Scientist: The starting design is a nanobody against a thymidine kinase from an unclassified Bacillota bacterium.

Target: MRSIFFISGVFDSGKTTRLIKIFNDLPMGEAEGFACVKIYNDQQDTVGYALRRLSTNEELMFIYDKRFYDDSFEGHFEYERFVFSKNALRYVSDVIDKALKEPIIKTVFLDEIGTLELNDLGFNDILRKMIRSDKNIYLCINDRHIDDISRKYGINQYHCI

Starting nanobody: QVQLQESGGGLVQAGGSLRLSCAASGSDLSLQPVTWYRQAPGKQREWVATMFVDYPDSYASSVEGRFTLSRDNAKNTVYLQMNSLKPEDTAVYYCNLVARGRAYWGQGTQVTVSS

Folding the sequences together gives this model.
Amino acid sequence: MRSIFFISGVFDSGKTTRLIKIFNDLPMGEAEGFACVKIYNDQQDTVGYALRRLSTNEELMFIYDKRFYDDSFEGHFEYERFVFSKNALRYVSDVIDKALKEPIIKTVFLDEIGTLELNDLGFNDILRKMIRSDKNIYLCINDRHIDDISRKYGINQYHCI
Amino acid sequence: QVQLQESGGGLVQAGGSLRLSCAASGSDLSLQPVTWYRQAPGKQREWVATMFVDYPDSYASSVEGRFTLSRDNAKNTVYLQMNSLKPEDTAVYYCNLVARGRAYWGQGTQVTVSS
């Protein structure tokens, strides 16, 4: 029986750091997923966030704060003060979809689950596939969204950590 | 400290070819996606192509079929082979990667395609 874990807390409470630590403690080659990590300019401003593929530590720019966005994404959408890369979302979906089909992959991780997914945006489609799989799942979720996310995706049994 | 250096730009007639290089120090390019952008005078920077590590390379529709990414891991260098060049390819070309909380850019290399 697979397990679903919510790594929960308020914004900037260290959820991403905990997600990365949990991934690194699992057996090599048995997990896949993505963290969202802050990207800074030389003035130490947060200009956006990159996706980090946990199995490889590759990073790809994912989100810009609009103040710093330079029209560099092919395919984008805006939500509040942020600009999101459609190419990065496709990359995540393709990597996770492949991982869900690999028998050696036991556990899948996804960071930054919240309002976008509640509105059928962001990671919504790949998250549905993850929930319907037989894999262990770790999701970073803000405390305020736990009830809404569990109801939307039909997650009746989960562990908050 | 990650540093990126583009080279290989120049003046070429339409229909010609150039190969751009992105050489790196302080980061292993075989382990990171490397992205090429370009910026023409008076225009916004635009995405050209991304070389992934374990995923198919991707190209802007305006260059697909004409531009090809490759790498030489011994030289820690990524290449952009640009064939069938057009005047609208005229721009400063930049390579970029993201690592360790930062985005890194080279200083750029000028490509000029004459008609």

Numbering runs sequentially along each chain, with no antibody scheme. How does the nanobody sit?

Colleague: Its CDR1 lies against target Glu58 and Glu59. CDR2 reaches target Arg53, Glu58, Leu60 and the helix bearing Tyr91 and Asp94, while CDR3 covers Ile39, Tyr40, Asp42, Glu59 and Met61. Framework residues meet the target loop from Asp70 to Glu74. The structures and every effect on binding are computational predictions, not measurements.

Scientist: Binder Pro33, in CDR1, rests against target Glu58 and Glu59. Is the predicted effect of Pro33Arg on affinity positive, negative or null?

Colleague: Strongly negative. The variant has no reliable pose. Arginine might seem to suit the glutamates, but it may be too long for this spot.

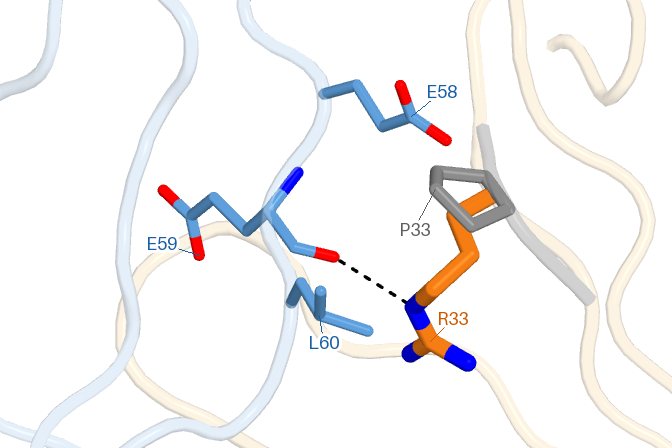
Pro33Arg near target Glu58, Glu59 and Leu60, with the old side chain gray, the new one orange and target residues blue. The close-ups each come from a single predicted structure, whose polar contacts are dashed; the discussion ignores those that don't recur across predictions.

Scientist: Binder Val98, in CDR3, packs against target Ile39, Glu59 and Met61. True or false: Val98Lys would outperform the incumbent, our best design so far.

Colleague: False, it is predicted to fall far behind, with no dependable placement. A charge is probably costly to bury between isoleucine and methionine, even with a glutamate nearby.

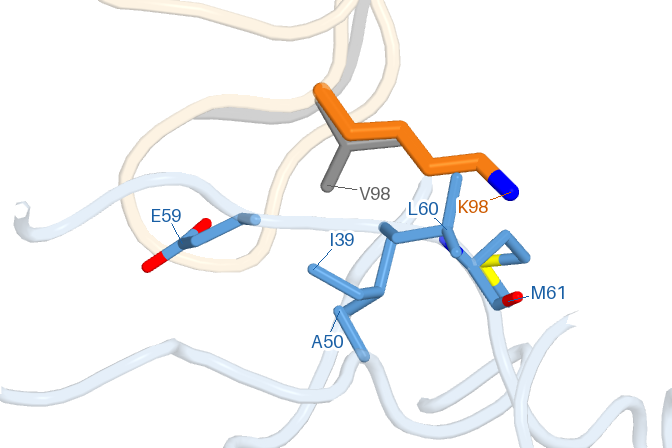
Val98Lys, laid onto the earlier design's pose, with target Ile39, Glu59 and Met61.

Scientist: In CDR3, Gly101 makes a backbone-to-backbone hydrogen bond with target Tyr40, while Arg102 lies on Tyr40 and forms a salt bridge with Asp42. Would Gly101Asn with Arg102Gln be expected to raise or lower binding?

Colleague: Neither, so the incumbent stays. Asn101 keeps the backbone bond, packs against Tyr40 and hydrogen-bonds to the target's Lys38 backbone. Gln102 only grazes Ile39 and Tyr40. The gains may offset the lost salt bridge, or that bridge may matter little.

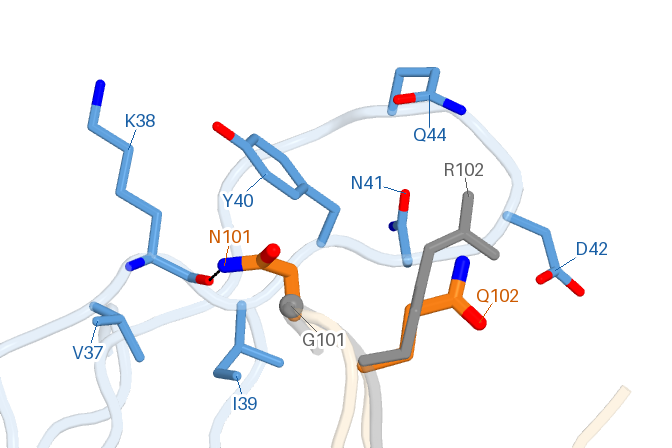
Gly101Asn and Arg102Gln with target Lys38, Ile39, Tyr40 and Asp42.

Scientist: Binder Thr50, in CDR2, just brushes target Leu60. Could Thr50Asn weaken the interaction?

Colleague: Yes, it is predicted to. Asn50 makes only glancing contact with Leu60 and Asn87, and binder Gln32 loses its hydrogen bond to the target's Glu59 backbone. Those small changes don't clearly explain the drop.

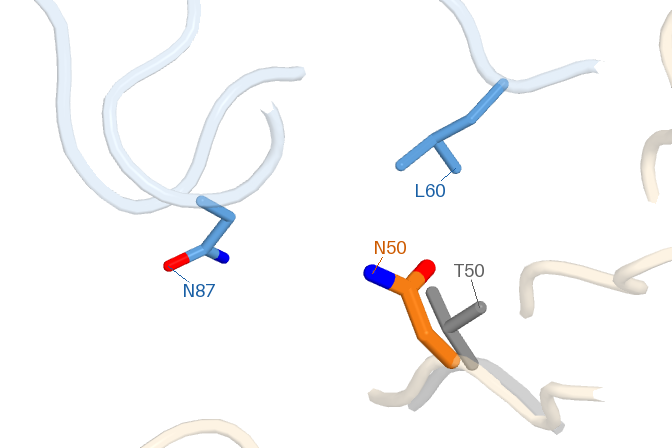
Thr50Asn with target Leu60 and Asn87.

Scientist: Take Pro33, on target Glu58 and Glu59, and Gly101, bonded to the Tyr40 backbone. What is the computed effect of Pro33Thr with Gly101Glu?

Colleague: Positive, and this becomes the incumbent. Thr33 hydrogen-bonds to Glu58, and Glu101 keeps the backbone bond while packing against Tyr40. Binder Arg102 gains a bond to the Tyr40 backbone, though Gln32 loses its bond to Glu59. The new hydroxyl and the added packing could each help, and neither mutation is isolated.

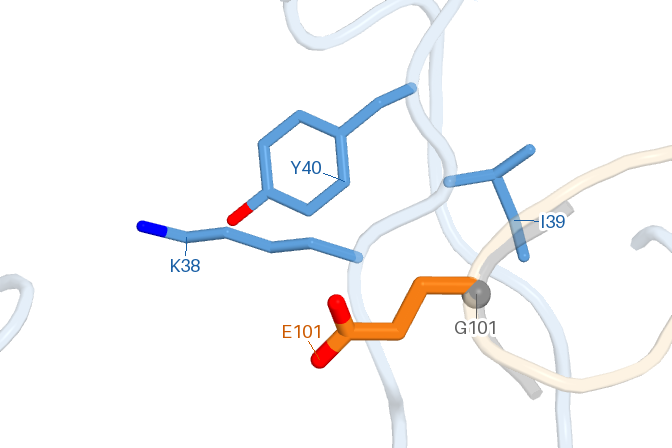
Gly101Glu with target Lys38, Ile39 and Tyr40.

Scientist: Binder Gln32, in CDR1, now only skims target Glu58. True or false: Gln32Lys would beat the incumbent.

Colleague: False, the prediction is a tie, so Gln32 stays. Lysine also skims Glu58 without forming a salt bridge, and binder Arg102 loses its bond to the Tyr40 backbone. Opposite charges probably offer little when they hardly meet.

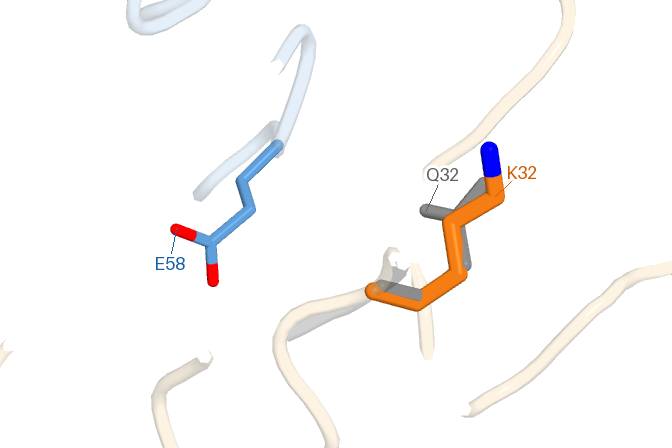
Gln32Lys beside target Glu58.

Scientist: The incumbent's Arg102 packs against target Tyr40 and Asp42, bonding to the backbone of the first and pairing with the charge of the second. Should Arg102Val raise or lower binding?

Colleague: Lower it sharply, by prediction, and no trustworthy pose emerges. Glutamine is tolerated here alongside Asn101, so charge may not be the whole explanation. Perhaps a short, branched, nonpolar side chain suits this polar spot poorly.

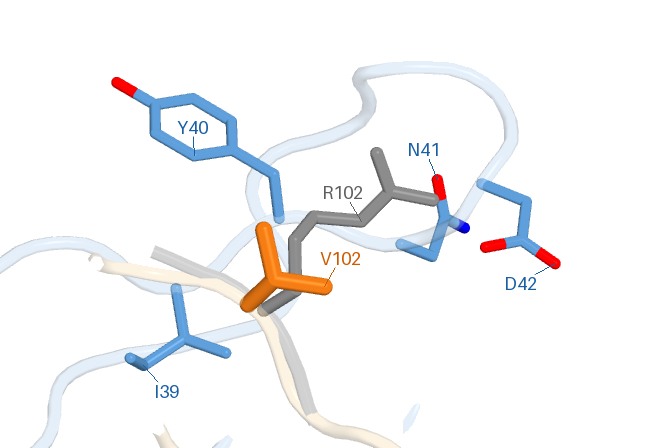
Arg102Val with target Ile39, Tyr40, Asn41 and Asp42.

Scientist: Binder Asp54, in CDR2, holds target Arg53 through a backbone hydrogen bond and a salt bridge. Val98 sits against Ile39, Glu59 and Met61. Could Asp54Trp with Val98Arg weaken the interaction?

Colleague: Yes, the expected loss is large, and the pose is uncertain. Arg98 would put a charge where lysine already fares badly, but the bulky tryptophan could also contribute.

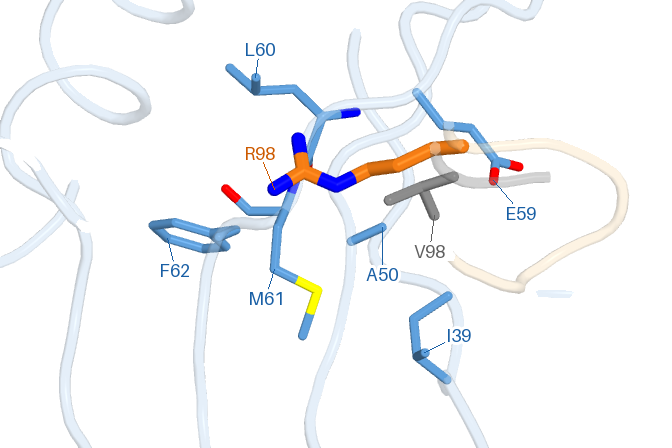
Val98Arg, laid onto the earlier design's pose, with target Ile39, Glu59, Leu60 and Met61.

Scientist: Binder Ala103, in CDR3, scarcely reaches target Ile39. Is Ala103Ile predicted to be positive, negative or null for affinity?

Colleague: Positive, so it is carried forward. Ile103 packs against target Ile39, Met61 and Tyr64, although binder Arg102 loses its bond to the Tyr40 backbone. The larger side chain seems to cover a hydrophobic patch that alanine leaves open, shielding it from water.

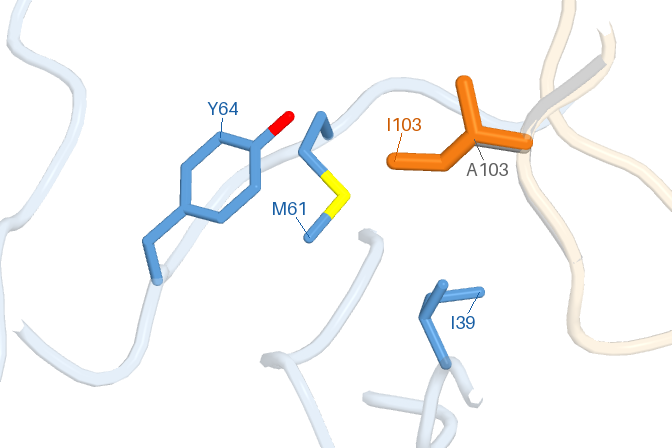
Ala103Ile with target Ile39, Met61 and Tyr64.

Scientist: Binder Phe52, in CDR2, lies against target Leu60 and Tyr91. True or false: Phe52Ser would outperform this incumbent.

Colleague: False, it is predicted to bind far less well. Serine loses both partners and merely brushes Glu58. Binder Thr33 gains packing against Glu58, but that apparently cannot replace a ring nestled against nonpolar surface.

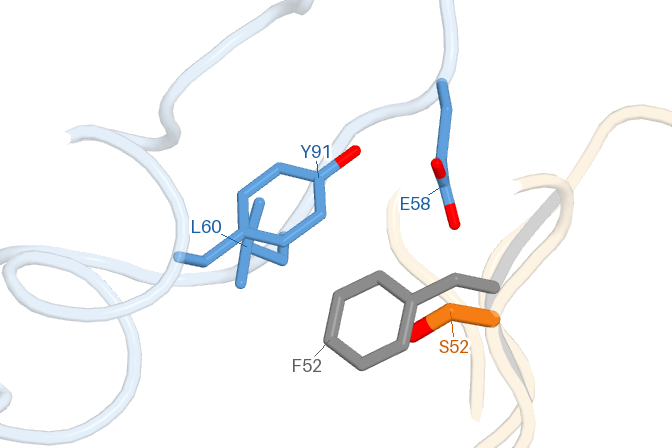
Phe52Ser with target Glu58, Leu60 and Tyr91.

Scientist: Nearby, binder Tyr55 packs against target Tyr91 and Asp94 and hydrogen-bonds to Asp94. Which way would Tyr55Leu be expected to move binding?

Colleague: Far down. Leucine touches both residues but cannot make the hydrogen bond. Binder Phe52 also loses Leu60, and Asp54 loses its backbone bond to Arg53 and sits near the like-charged Glu58, while Thr33 gains packing there. Tyrosine may help seat the whole loop.

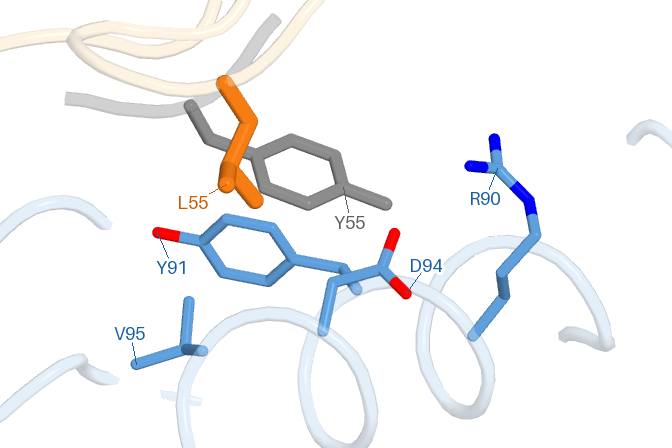
Tyr55Leu with target Arg90, Tyr91, Asp94 and Val95.

Scientist: Binder Asp54 has its backbone bond and salt bridge to target Arg53, and Glu101 has its backbone bond and packing with Tyr40. Could Asp54Glu with Glu101Tyr weaken the interaction?

Colleague: Unlikely; modelled binding stays similar, and neither is kept. Glu54 retains the backbone bond and packs against target Thr56, without the salt bridge. Tyr101 makes the same contacts as glutamate. Barring effects that cancel, the backbone bonds seem to matter more than these side chains.

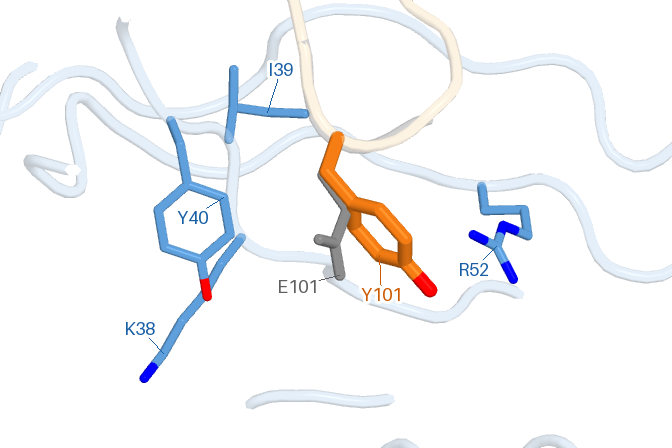
Glu101Tyr with target Lys38, Ile39, Tyr40 and Arg52.

Scientist: With Ile103 in place, binder Val98 contacts target Ile39 and Glu59. What is the predicted effect of Val98Lys in this setting?

Colleague: Strongly negative again, with no credible pose. The changes elsewhere apparently leave this site just as unfriendly to a long, charged side chain.

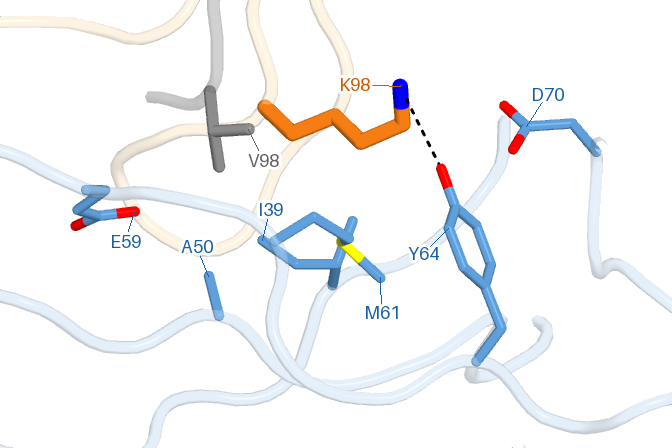
Val98Lys with target Ile39, Glu59, Met61 and Tyr64.

Scientist: Return to Phe52, against target Leu60 and Tyr91. True or false: Phe52Trp would outperform the incumbent.

Colleague: False, it is computed to do far worse. Tryptophan keeps both partners, and binder Thr33 and Val98 gain packing against Glu58 and Leu60, respectively, so the contacts don't explain the loss. Since serine also fares badly, the site may fit phenylalanine's size and shape closely.

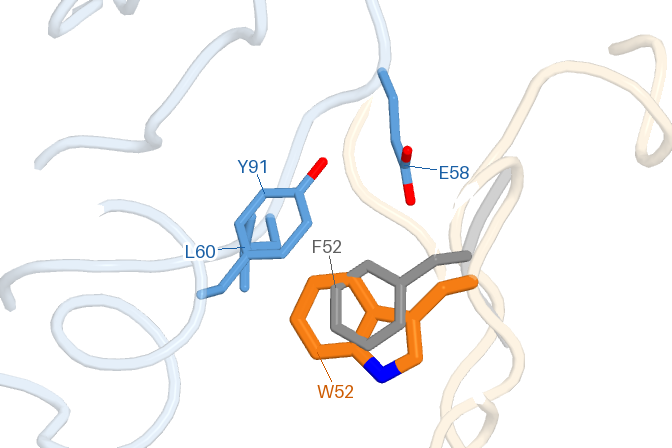
Phe52Trp with target Glu58, Leu60 and Tyr91.

Scientist: Tyr55 has its ring against target Tyr91 and its hydrogen bond to Asp94. Would Tyr55Lys be expected to raise or lower binding?

Colleague: Lower it greatly, and the complex cannot be placed with confidence. Lysine could in principle pair with Asp94, but it has no flat ring. Together with the leucine variant, this suggests the helix favors a ring and hydroxyl combined.

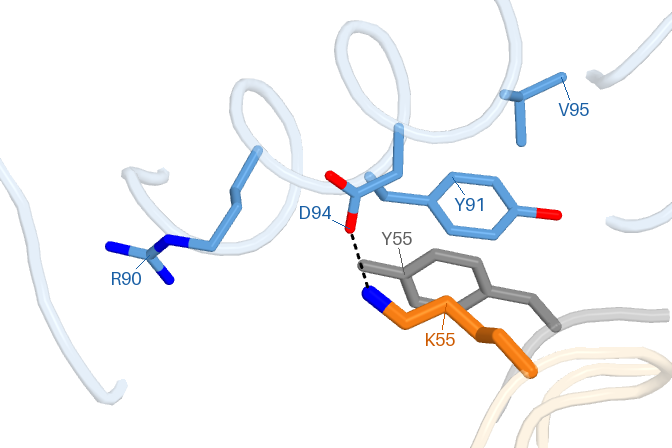
Tyr55Lys with target Arg90, Tyr91, Asp94 and Val95.

Scientist: Binder Asp54 still has its salt bridge and backbone bond to target Arg53. Could Asp54Ala weaken the interaction?

Colleague: Unlikely; it is predicted to strengthen it, and this becomes the incumbent. The salt bridge goes, but Ala54 makes backbone hydrogen bonds to both Arg53 and Glu58. Removing a negative charge near Glu58 may let the loop settle better. That fits the tie for the variant with Glu54, which keeps the charge.

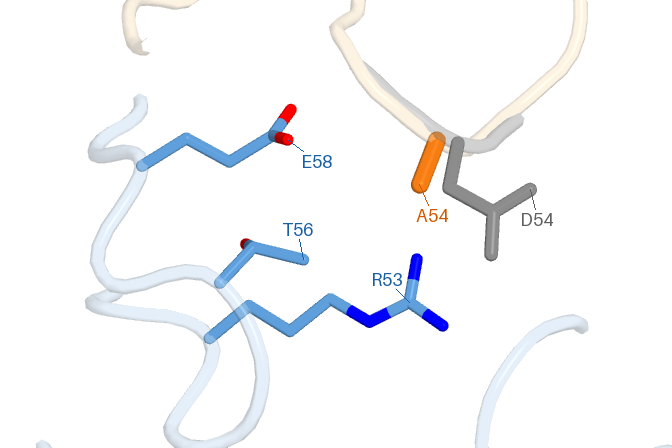
Asp54Ala with target Arg53, Thr56 and Glu58.

Scientist: In this incumbent, Val98 touches target Ile39, Glu59 and Met61. Is the computed effect of Val98Ile positive, negative or null?

Colleague: Essentially null, so valine stays. Isoleucine keeps Glu59 and Met61 and trades Ile39 for target Ala50 and Leu60. The site seems to accept a slightly larger hydrophobic residue without rewarding it.

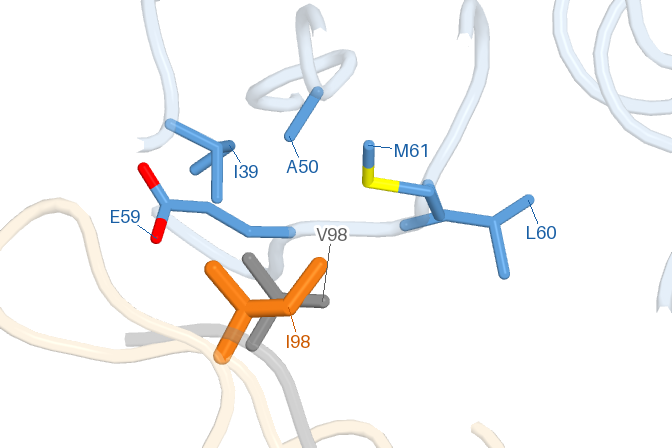
Val98Ile with target Ile39, Ala50, Glu59, Leu60 and Met61.

Scientist: Which design comes out best overall?

Colleague: The one carrying Pro33Thr, Asp54Ala, Gly101Glu and Ala103Ile. It is predicted to bind far better than the start, and its modelled interface is confident.

Final nanobody: QVQLQESGGGLVQAGGSLRLSCAASGSDLSLQTVTWYRQAPGKQREWVATMFVAYPDSYASSVEGRFTLSRDNAKNTVYLQMNSLKPEDTAVYYCNLVARERIYWGQGTQVTVSS

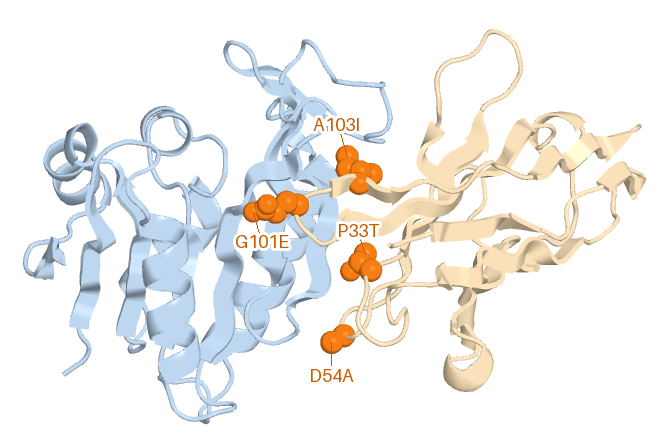
The whole final complex, with the target pale blue, the binder pale orange and side chains that differ from the start as orange spheres.

Scientist: So what does this target want from a binder?

Colleague: The predictions favor well-fitted packing backed by backbone hydrogen bonds. In CDR2, keep Phe52 against target Leu60 and Tyr91, and Tyr55 against Tyr91, Asp94 and Val95. A small, neutral residue at binder position 54 suits the backbone bonds to Arg53 and Glu58.

In CDR3, they favor valine or isoleucine at 98 and isoleucine at 103, over the target's patch around Ile39, Met61 and Tyr64. Position 101 bonds to Tyr40 through its backbone and appears to accept varied side chains, while 102 seems to prefer a long, polar one. In CDR1, Thr33 offers a hydrogen bond to Glu58, though its benefit is seen only alongside Glu101. Framework Tyr37, Gln44, Arg45 and Trp47 meet the target loop from Asp70 to Glu74, but no variant tests them.

The predictions argue against serine or tryptophan at binder position 52, leucine at 55, asparagine at 50 and valine at 102. They also disfavor adding positive charge just because a target acid is near: it brings no gain at 32 and large expected losses at 33, 55 and 98.